# Side-chain replacements in a minibinder against a Dactylosporangium PASTA domain-containing protein

The site on this Dactylosporangium PASTA domain-containing protein posed a twofold chemical problem. Its strands offered backbone groups that needed hydrogen-bond partners, while an adjoining helix and loops presented nonpolar side chains interspersed with charges. A 66-residue minibinder had to accommodate both. All structures and effects on binding described here were estimates from a prediction model, not measurements.

Target sequence: MVLAVGLSAGCTTDPRKATRKVDDAVATALGIPVAELAAAGVRSDPGSMPIPCLDACPTAQVELPARGGDRADWLPLPVLERLVAAGYAVEATQEPFGAPSPGPAGTDDVAACRRVLPAGGSCTLRKQVLIRLQVYGDTFGIRADGG

Starting binder sequence: MKISLSGFSDEEVRALLRAVYRDQIIREARREGREPTPAAFRLAERRAEDFFRRHGRNISLEFRRA

The two are predicted to dock like this:
Amino acid sequence: MVLAVGLSAGCTTDPRKATRKVDDAVATALGIPVAELAAAGVRSDPGSMPIPCLDACPTAQVELPARGGDRADWLPLPVLERLVAAGYAVEATQEPFGAPSPGPAGTDDVAACRRVLPAGGSCTLRKQVLIRLQVYGDTFGIRADGG
Amino acid sequence: MKISLSGFSDEEVRALLRAVYRDQIIREARREGREPTPAAFRLAERRAEDFFRRHGRNISLEFRRA
Repeated sequence: MVLAVGLSAGCTTDPRKATRKVDDAVATALGIPVAELAAAGVRSDPGSMPIPCLDACPTAQVELPARGGDRADWLPLPVLERLVAAGYAVEATQEPFGAPSPGPAGTDDVAACRRVLPAGGSCTLRKQVLIRLQVYGDTFGIRADGG
Repeated sequence: MKISLSGFSDEEVRALLRAVYRDQIIREARREGREPTPAAFRLAERRAEDFFRRHGRNISLEFRRA
């Protein structure tokens, strides 16, 4: 099955280790221990090769309601403040979340890939993490890429 | 009657953008070995408002570590 191929000894041979940095980043953003991420709805992926422009970067992500549910400290401003305090540099960008893609899903993935990876398709986040916060409608998303 | 308080307000997004541009001003001044001036913070606020006028409430923020 495909899982057996995904267990090769590359940069992602240990799925738990492969997501450690992105899990740590989202845990920092939410202000909770890594052990609580799953209960908070965070989804983690050790990486794969289904996207032509990305080279299996690990990810962790969650979508949160605009009012933080029961957690006011999960609103975008408290999240931003925790990330800045942890040493992240922040920039506002033009990349819309939820905007209609002009083409297949891979078209948006290609554009994101070019911003994150150099030419050649390799995951250049292998010792660093990129976090995106996207604020839209009733929701905001936190996504960390890298490993 | 349902007044929509479920989404982000303009004020909330503006506050978020002000925090982004303020942090940038602070980091640039630190890189140059000086303190930010009140004029620099006023510039940051103007940039945040300009960004909001162009893009509205749907924004994306990127965070990178060195």

Each candidate was built from, and compared with, the baseline, meaning the best design up to that point. Replacements were always in the binder, and target residues are labelled as such.

## 1. Positions 8 and 51

Predicted affinity with leucine in place of Phe8 and asparagine in place of Phe51 stood far below that of the baseline. No reliable complex emerged. Loop residue Phe8 had rested against target Ala66, Pro76, Val135, Thr139 and Phe140, and Phe51, in the second helix, against target Ala92 and Thr93. Removing both rings plausibly sacrificed too much nonpolar contact.

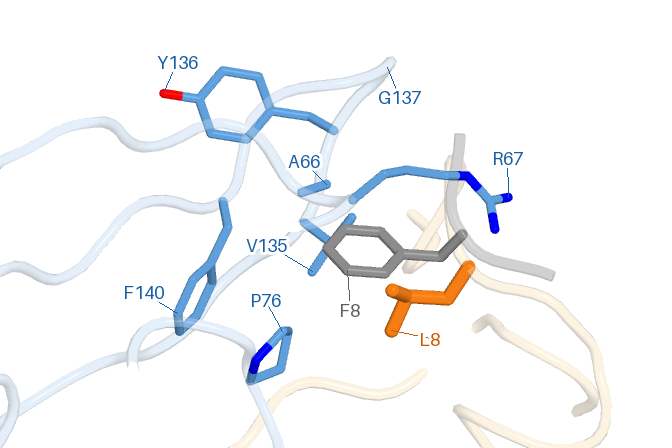
Leucine in place of Phe8 near target Pro76, Val135 and Phe140, with the old side chain gray, the new one orange and target residues blue. Each close-up shows one of several predicted models, with close polar atoms joined by dashes; a bond that most other predictions lack is treated as absent in the text.

## 2. Positions 8 and 23

Tyrosine in place of both Phe8 and Asp23 appeared to improve predicted binding. Tyr8 hydrogen-bonded to the backbone of target Ala66 and still lay against target Pro76 and Val135, although contacts with target Gly137, Thr139 and Phe140 lapsed. In the first helix, Tyr23 covered target Glu81 and Val84, whereas aspartate had met target Val84 and Val90. A ring probably suited this partly nonpolar patch better than a carboxylate, but neither replacement was isolated. This candidate became the baseline.

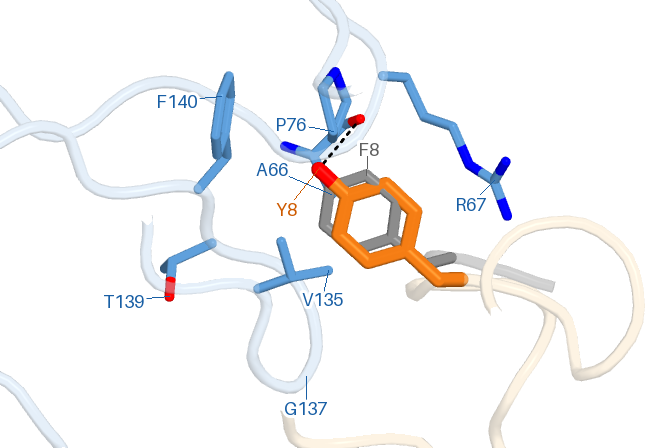
Tyrosine in place of Phe8, with target Ala66, Pro76 and Val135.

## 3. Positions 16, 57 and 66

Serine in place of Leu16, lysine in place of Arg57 and isoleucine in place of Ala66 sharply lowered modelled affinity. From the first helix, Leu16 had engaged target Pro76, Leu77 and Leu80, a hydrophobic patch that the small, polar serine only grazed. That seemed the likeliest cause, since positions 57 and 66 had little target contact before or after.

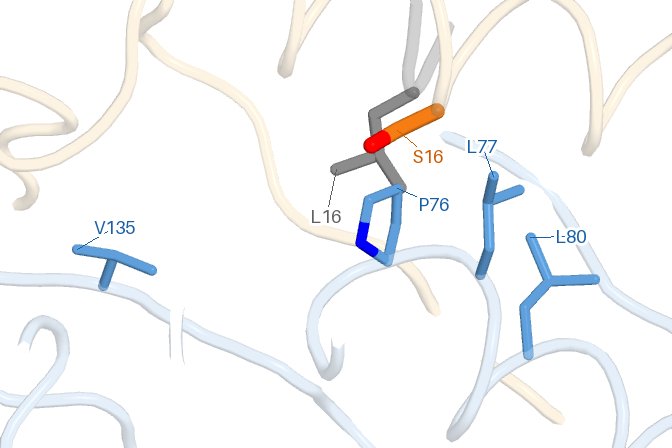
Serine in place of Leu16, with target Pro76, Leu77 and Leu80.

## 4. Positions 24, 59 and 64

Leucine in place of Gln24, with alanine in place of both Ile59 and Arg64, was predicted to make binding much worse. The binder's placement became uncertain. Leucine could not reproduce the hydrogen bond from helical Gln24 to the backbone of target Val90. In the binder's strand, alanine could in principle keep the backbone bonds to target Val135 and Ala89, but lacked the reach of Arg64 toward target Leu130.

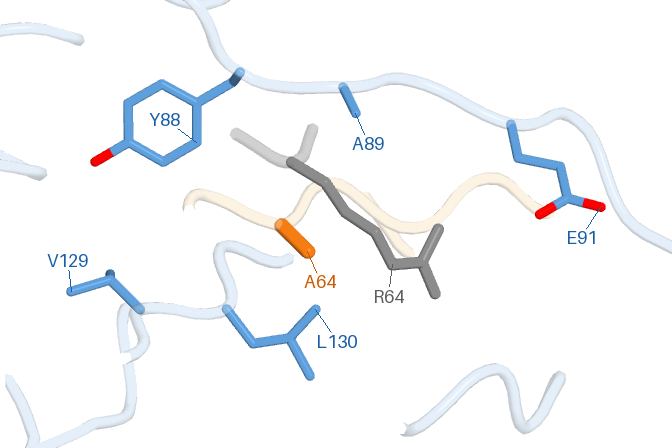
Alanine in place of Arg64, with target Ala89, Glu91 and Leu130.

## 5. Positions 60 and 62

Per the model, glutamine in place of Ser60 and asparagine in place of Glu62 probably left affinity about the same. Both strand positions kept their backbone bonds, to target Thr93 and Glu91 respectively. Gln60 exchanged a hydrogen bond to target Glu95 for one to target Gln134 and reached target Thr93 and Arg132. Asn62 left those last two residues but removed a negative charge near target Glu95. Gains and losses may have cancelled, and the baseline was retained.

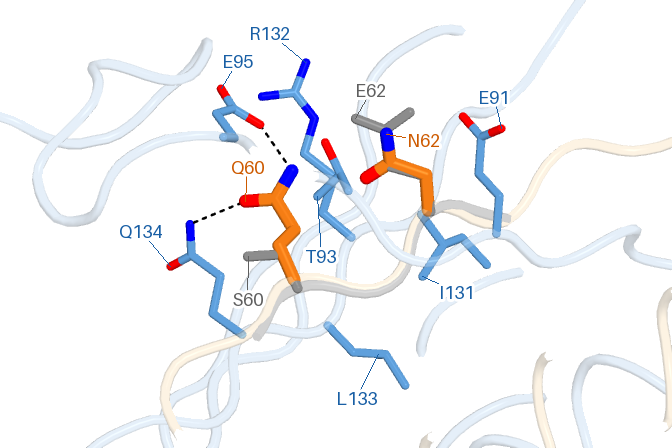
Glutamine in place of Ser60 and asparagine in place of Glu62, with target Thr93, Arg132 and Gln134.

## 6. Positions 55 and 61

Relative to the baseline, the binder carrying leucine in place of His55 and tyrosine in place of Leu61 showed a large predicted loss of affinity. Its pose was unresolved. Leucine could not supply the hydrogen bond from His55, in the second helix, to target Gln94. Tyrosine may also have crowded the space that Leu61 filled beside target Ala92 and Leu133.

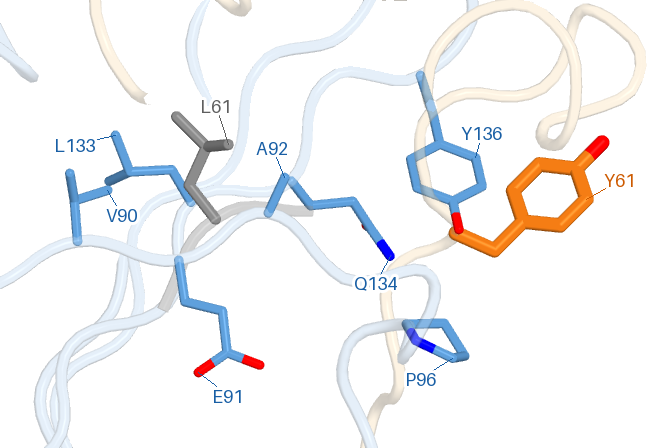
Tyrosine in place of Leu61, overlaid on the baseline pose near target Ala92 and Leu133.

## 7. Positions 8 and 63

Computed affinity with phenylalanine in place of Tyr8 and serine in place of Phe63 fell far below the baseline's. No dependable pose was obtained. Phenylalanine lacked the Tyr8 hydroxyl but had been accommodated in the starting design. Suspicion therefore fell on serine, which could not fill the hydrophobic pocket of target Leu80, Leu83, Tyr88, Val90, Ile131 and Leu133 that Phe63 had occupied.

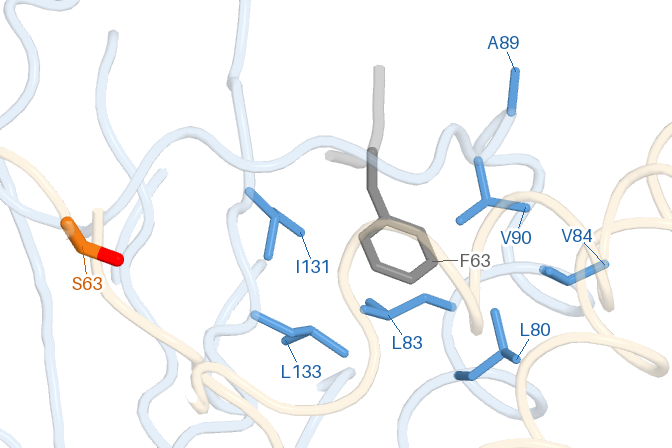
Serine in place of Phe63, overlaid on the baseline pose near target Leu80, Val90 and Ile131.

## 8. Positions 5, 57 and 65

Proline in place of Leu5, lysine in place of Arg57 and proline in place of Arg65 appeared to strengthen modelled binding. Loop positions 5 and 57 remained marginal to the interface. Pro65 gave up a hydrogen bond to target Ala86 but stayed against target Tyr88, and binder Ala66 gained a backbone bond with target Gly87. Proline may have steadied the strand's end, although its contribution was not isolated. All three replacements entered the baseline.

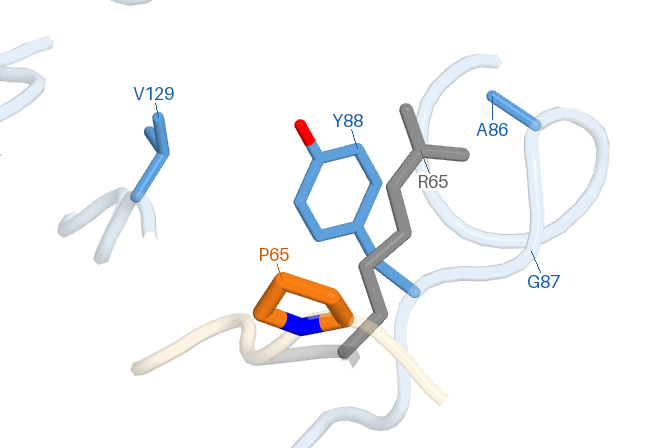
Proline in place of Arg65, with target Ala86, Gly87 and Tyr88.

## 9. Positions 12, 23 and 57

Glutamine in place of Glu12, valine in place of Tyr23 and isoleucine in place of Lys57 greatly reduced predicted affinity. Neutralizing position 12, in the first helix, abolished its salt bridge with target Arg67. Val23 met target Val84 and Val90 but left target Leu80 and Glu81, while position 57 stayed peripheral. Binder Glu62 also lost a salt bridge with target Arg132, so both charge pairing and packing may have suffered.

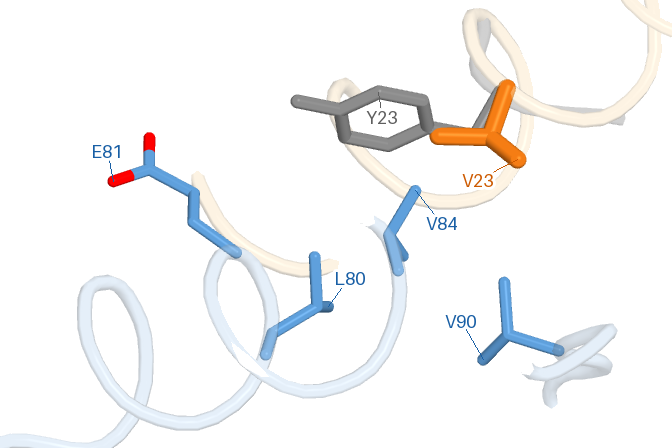
Valine in place of Tyr23, with target Leu80, Glu81, Val84 and Val90.

## 10. Positions 12, 27 and 63

Isoleucine in place of Glu12, methionine in place of Arg27 and tyrosine in place of Phe63 were computed to make the binder much weaker. The model could not settle on a complex. Isoleucine offered no charge to target Arg67, methionine altered the side chain resting on target Ala89, and tyrosine would have brought a hydroxyl into the hydrophobic pocket. Any of these could have contributed.

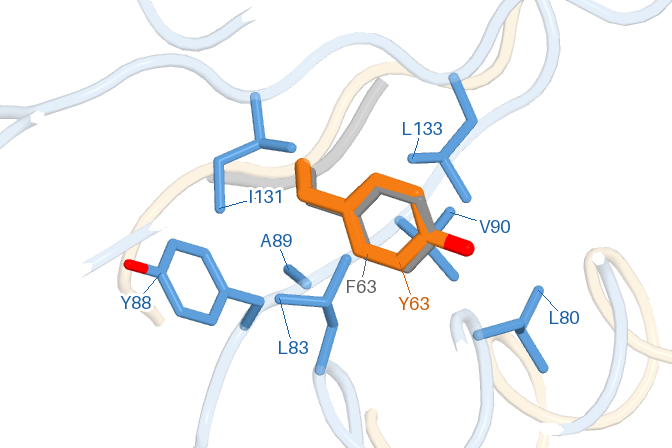
Tyrosine in place of Phe63, with target Leu83, Tyr88 and Ile131.

## 11. Positions 16 and 20

According to the model, serine in place of Leu16 and isoleucine in place of Val20 probably lowered affinity steeply. The binding geometry was uncertain. Serine again withdrew nonpolar surface from the target helix, and isoleucine added bulk where Val20, one helical turn along, had fitted against target Val90 and Glu91.

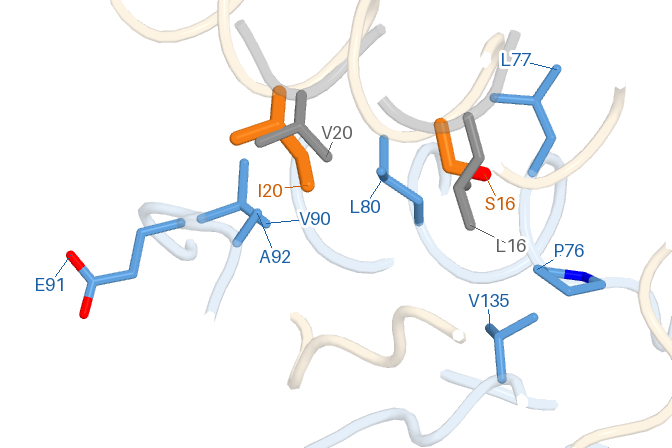
Serine in place of Leu16 and isoleucine in place of Val20, overlaid on the baseline pose near target Leu80 and Val90.

## 12. Positions 5, 8 and 61

Compared with the baseline, the binder with leucine in place of Pro5 and phenylalanine in place of both Tyr8 and Leu61 showed a large loss of modelled affinity. Leu5 made no lasting contact, and Phe8 reached target Phe140 but lost the hydrogen bond to target Ala66. Phe61 kept leucine's partners, yet binder Leu16, Asn58 and Ile59 lost contacts with target Leu80, Tyr136 and Val135, respectively. The bulkier residue at 61 may have displaced its surroundings.

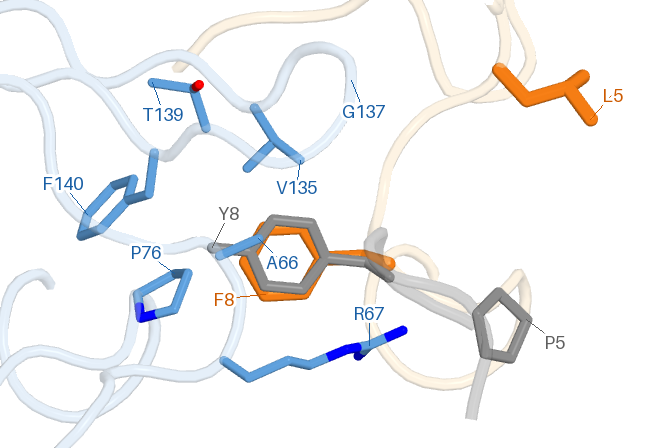
Phenylalanine in place of Tyr8 and leucine in place of Pro5, with target Ala66, Arg67 and Phe140.

## 13. Positions 20, 63 and 64

Predicted affinity with phenylalanine in place of Val20, tyrosine in place of Phe63 and valine in place of Arg64 lay far beneath the baseline's. No trustworthy pose resulted. Larger residues at 20 and 63 may have competed for room around target Val90, which both original side chains had touched, while valine shortened the side chain facing target Leu130.

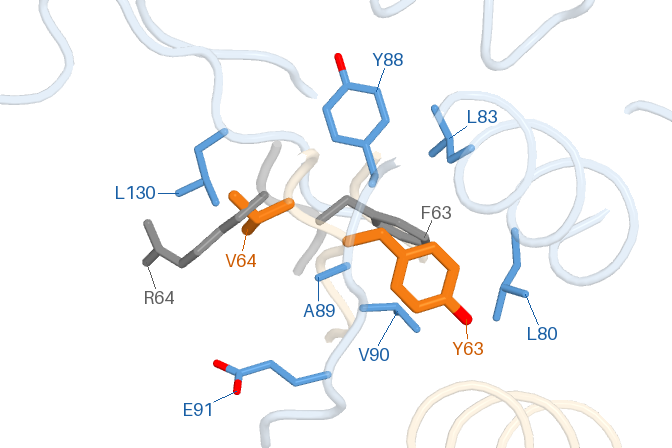
Tyrosine in place of Phe63 and valine in place of Arg64, overlaid on the baseline pose near target Val90 and Leu130.

## 14. Positions 16 and 65

Phenylalanine in place of Leu16 and asparagine in place of Pro65 appeared to impair predicted binding severely. Asn65 added hydrogen bonds to target Val129, and Phe16 left target Leu77 to reach target Leu133 and Val135. However, binder Val20 shifted from target Val90 and Glu91 to target Leu80, and binder Gln24 lost its backbone partner. The larger ring may have moved the first helix out of position.

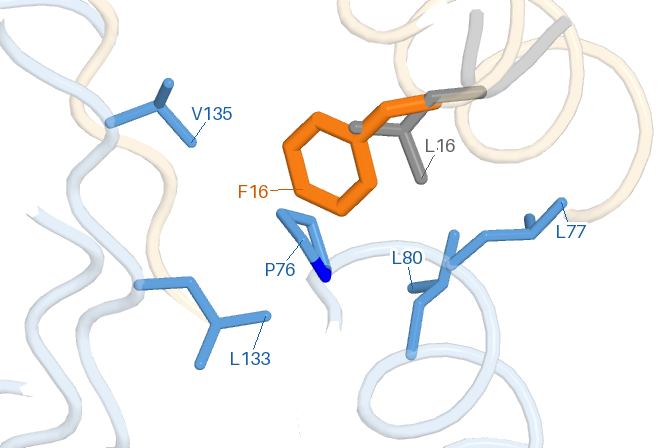
Phenylalanine in place of Leu16, with target Leu77, Leu80, Leu133 and Val135.

## 15. Positions 5, 59 and 63

Leucine in place of Pro5, valine in place of Ile59 and leucine in place of Phe63 lowered computed affinity. Leu63 preserved most pocket contacts but no longer reached target Leu80. Val59 lost the backbone bond with target Val135, and Leu5 stood clear of the target. Leucine thus seemed a partial substitute for the ring, though the three effects were inseparable.

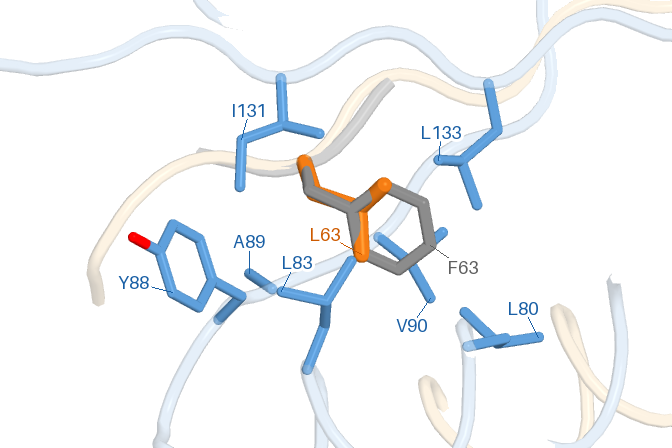
Leucine in place of Phe63, with target Leu80, Leu83 and Ile131.

## 16. Positions 59 and 62

Valine in place of Ile59 and proline in place of Glu62 were predicted to make binding far worse. Here Val59 remained paired with target Val135. Pro62 kept a backbone bond with target Glu91 but lost the salt bridge to target Arg132, and binder Ser60 came unpaired from target Thr93. Proline, which lacks an amide hydrogen, probably disturbed the middle of the strand, and a new salt bridge from binder Arg64 to target Glu91 did not compensate.

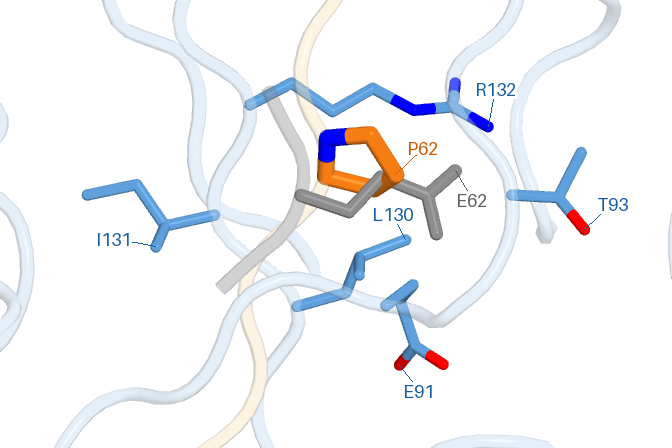
Proline in place of Glu62, with target Glu91, Thr93 and Arg132.

## 17. Positions 6 and 66

In the model, lysine in place of Ser6 and valine in place of Ala66 probably did not alter affinity appreciably. Loop position 6 only skimmed the target in either form. Terminal Val66 kept the backbone bond with target Gly87 and added some packing there, apparently too peripheral to matter. Neither replacement was carried forward.

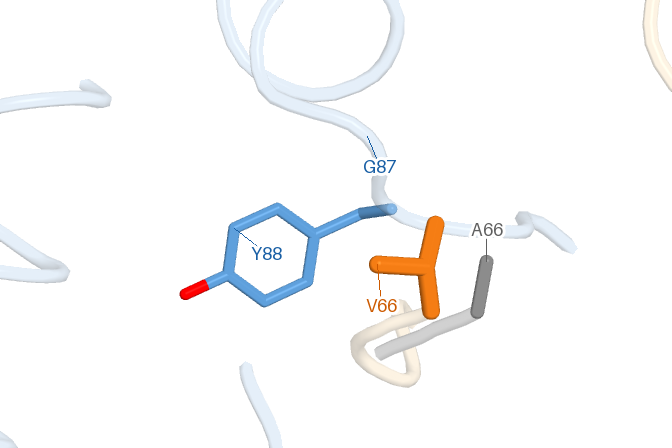
Valine in place of Ala66, with target Gly87 and Tyr88.

## What the predictions favored

The best design overall was candidate 8, which had a confidently modelled interface and was predicted to bind better than the starting design. It carried Pro5, Tyr8, Tyr23, Lys57 and Pro65.

Final binder sequence: MKISPSGYSDEEVRALLRAVYRYQIIREARREGREPTPAAFRLAERRAEDFFRRHGKNISLEFRPA

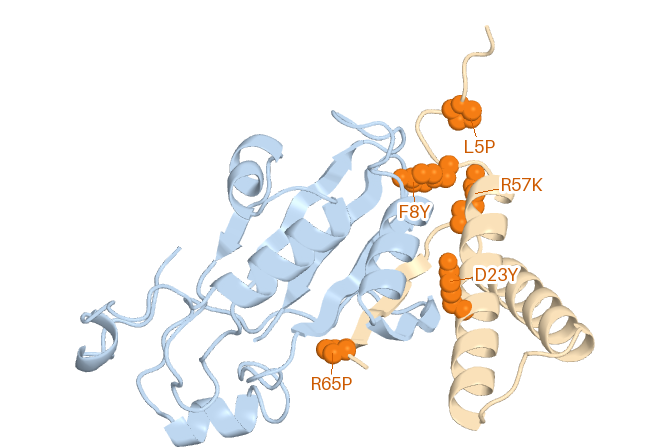
The final complex, with the target pale blue, the binder pale orange and side chains differing from the start as orange spheres.

Because replacements always came in groups, preferences at single positions remained inferences. The predictions favored a binder strand, roughly positions 59 to 64, hydrogen-bonded between two target strands, with phenylalanine at 63 filling the hydrophobic pocket and leucine at 61 beside it. Along the first helix they favored leucine at 16, compact valine at 20 and tyrosine at 23. Tyrosine at 8 supplied both packing and a hydrogen bond, and phenylalanine at 51 covered target Ala92 and Thr93. Polar support came from binder Glu12, Gln24 and His55, facing target Arg67, Val90 and Gln94, respectively.

The models argued against small polar residues at 16 or 63, extra bulk at 16, 20 or 61, a hydroxyl in the pocket and loss of the negative charge at 12. Proline was accommodated at the strand's end but was disfavored in its middle. The most latitude appeared at peripheral positions 6 and 66, and at 60 and 62 when polar replacements preserved the backbone pairing.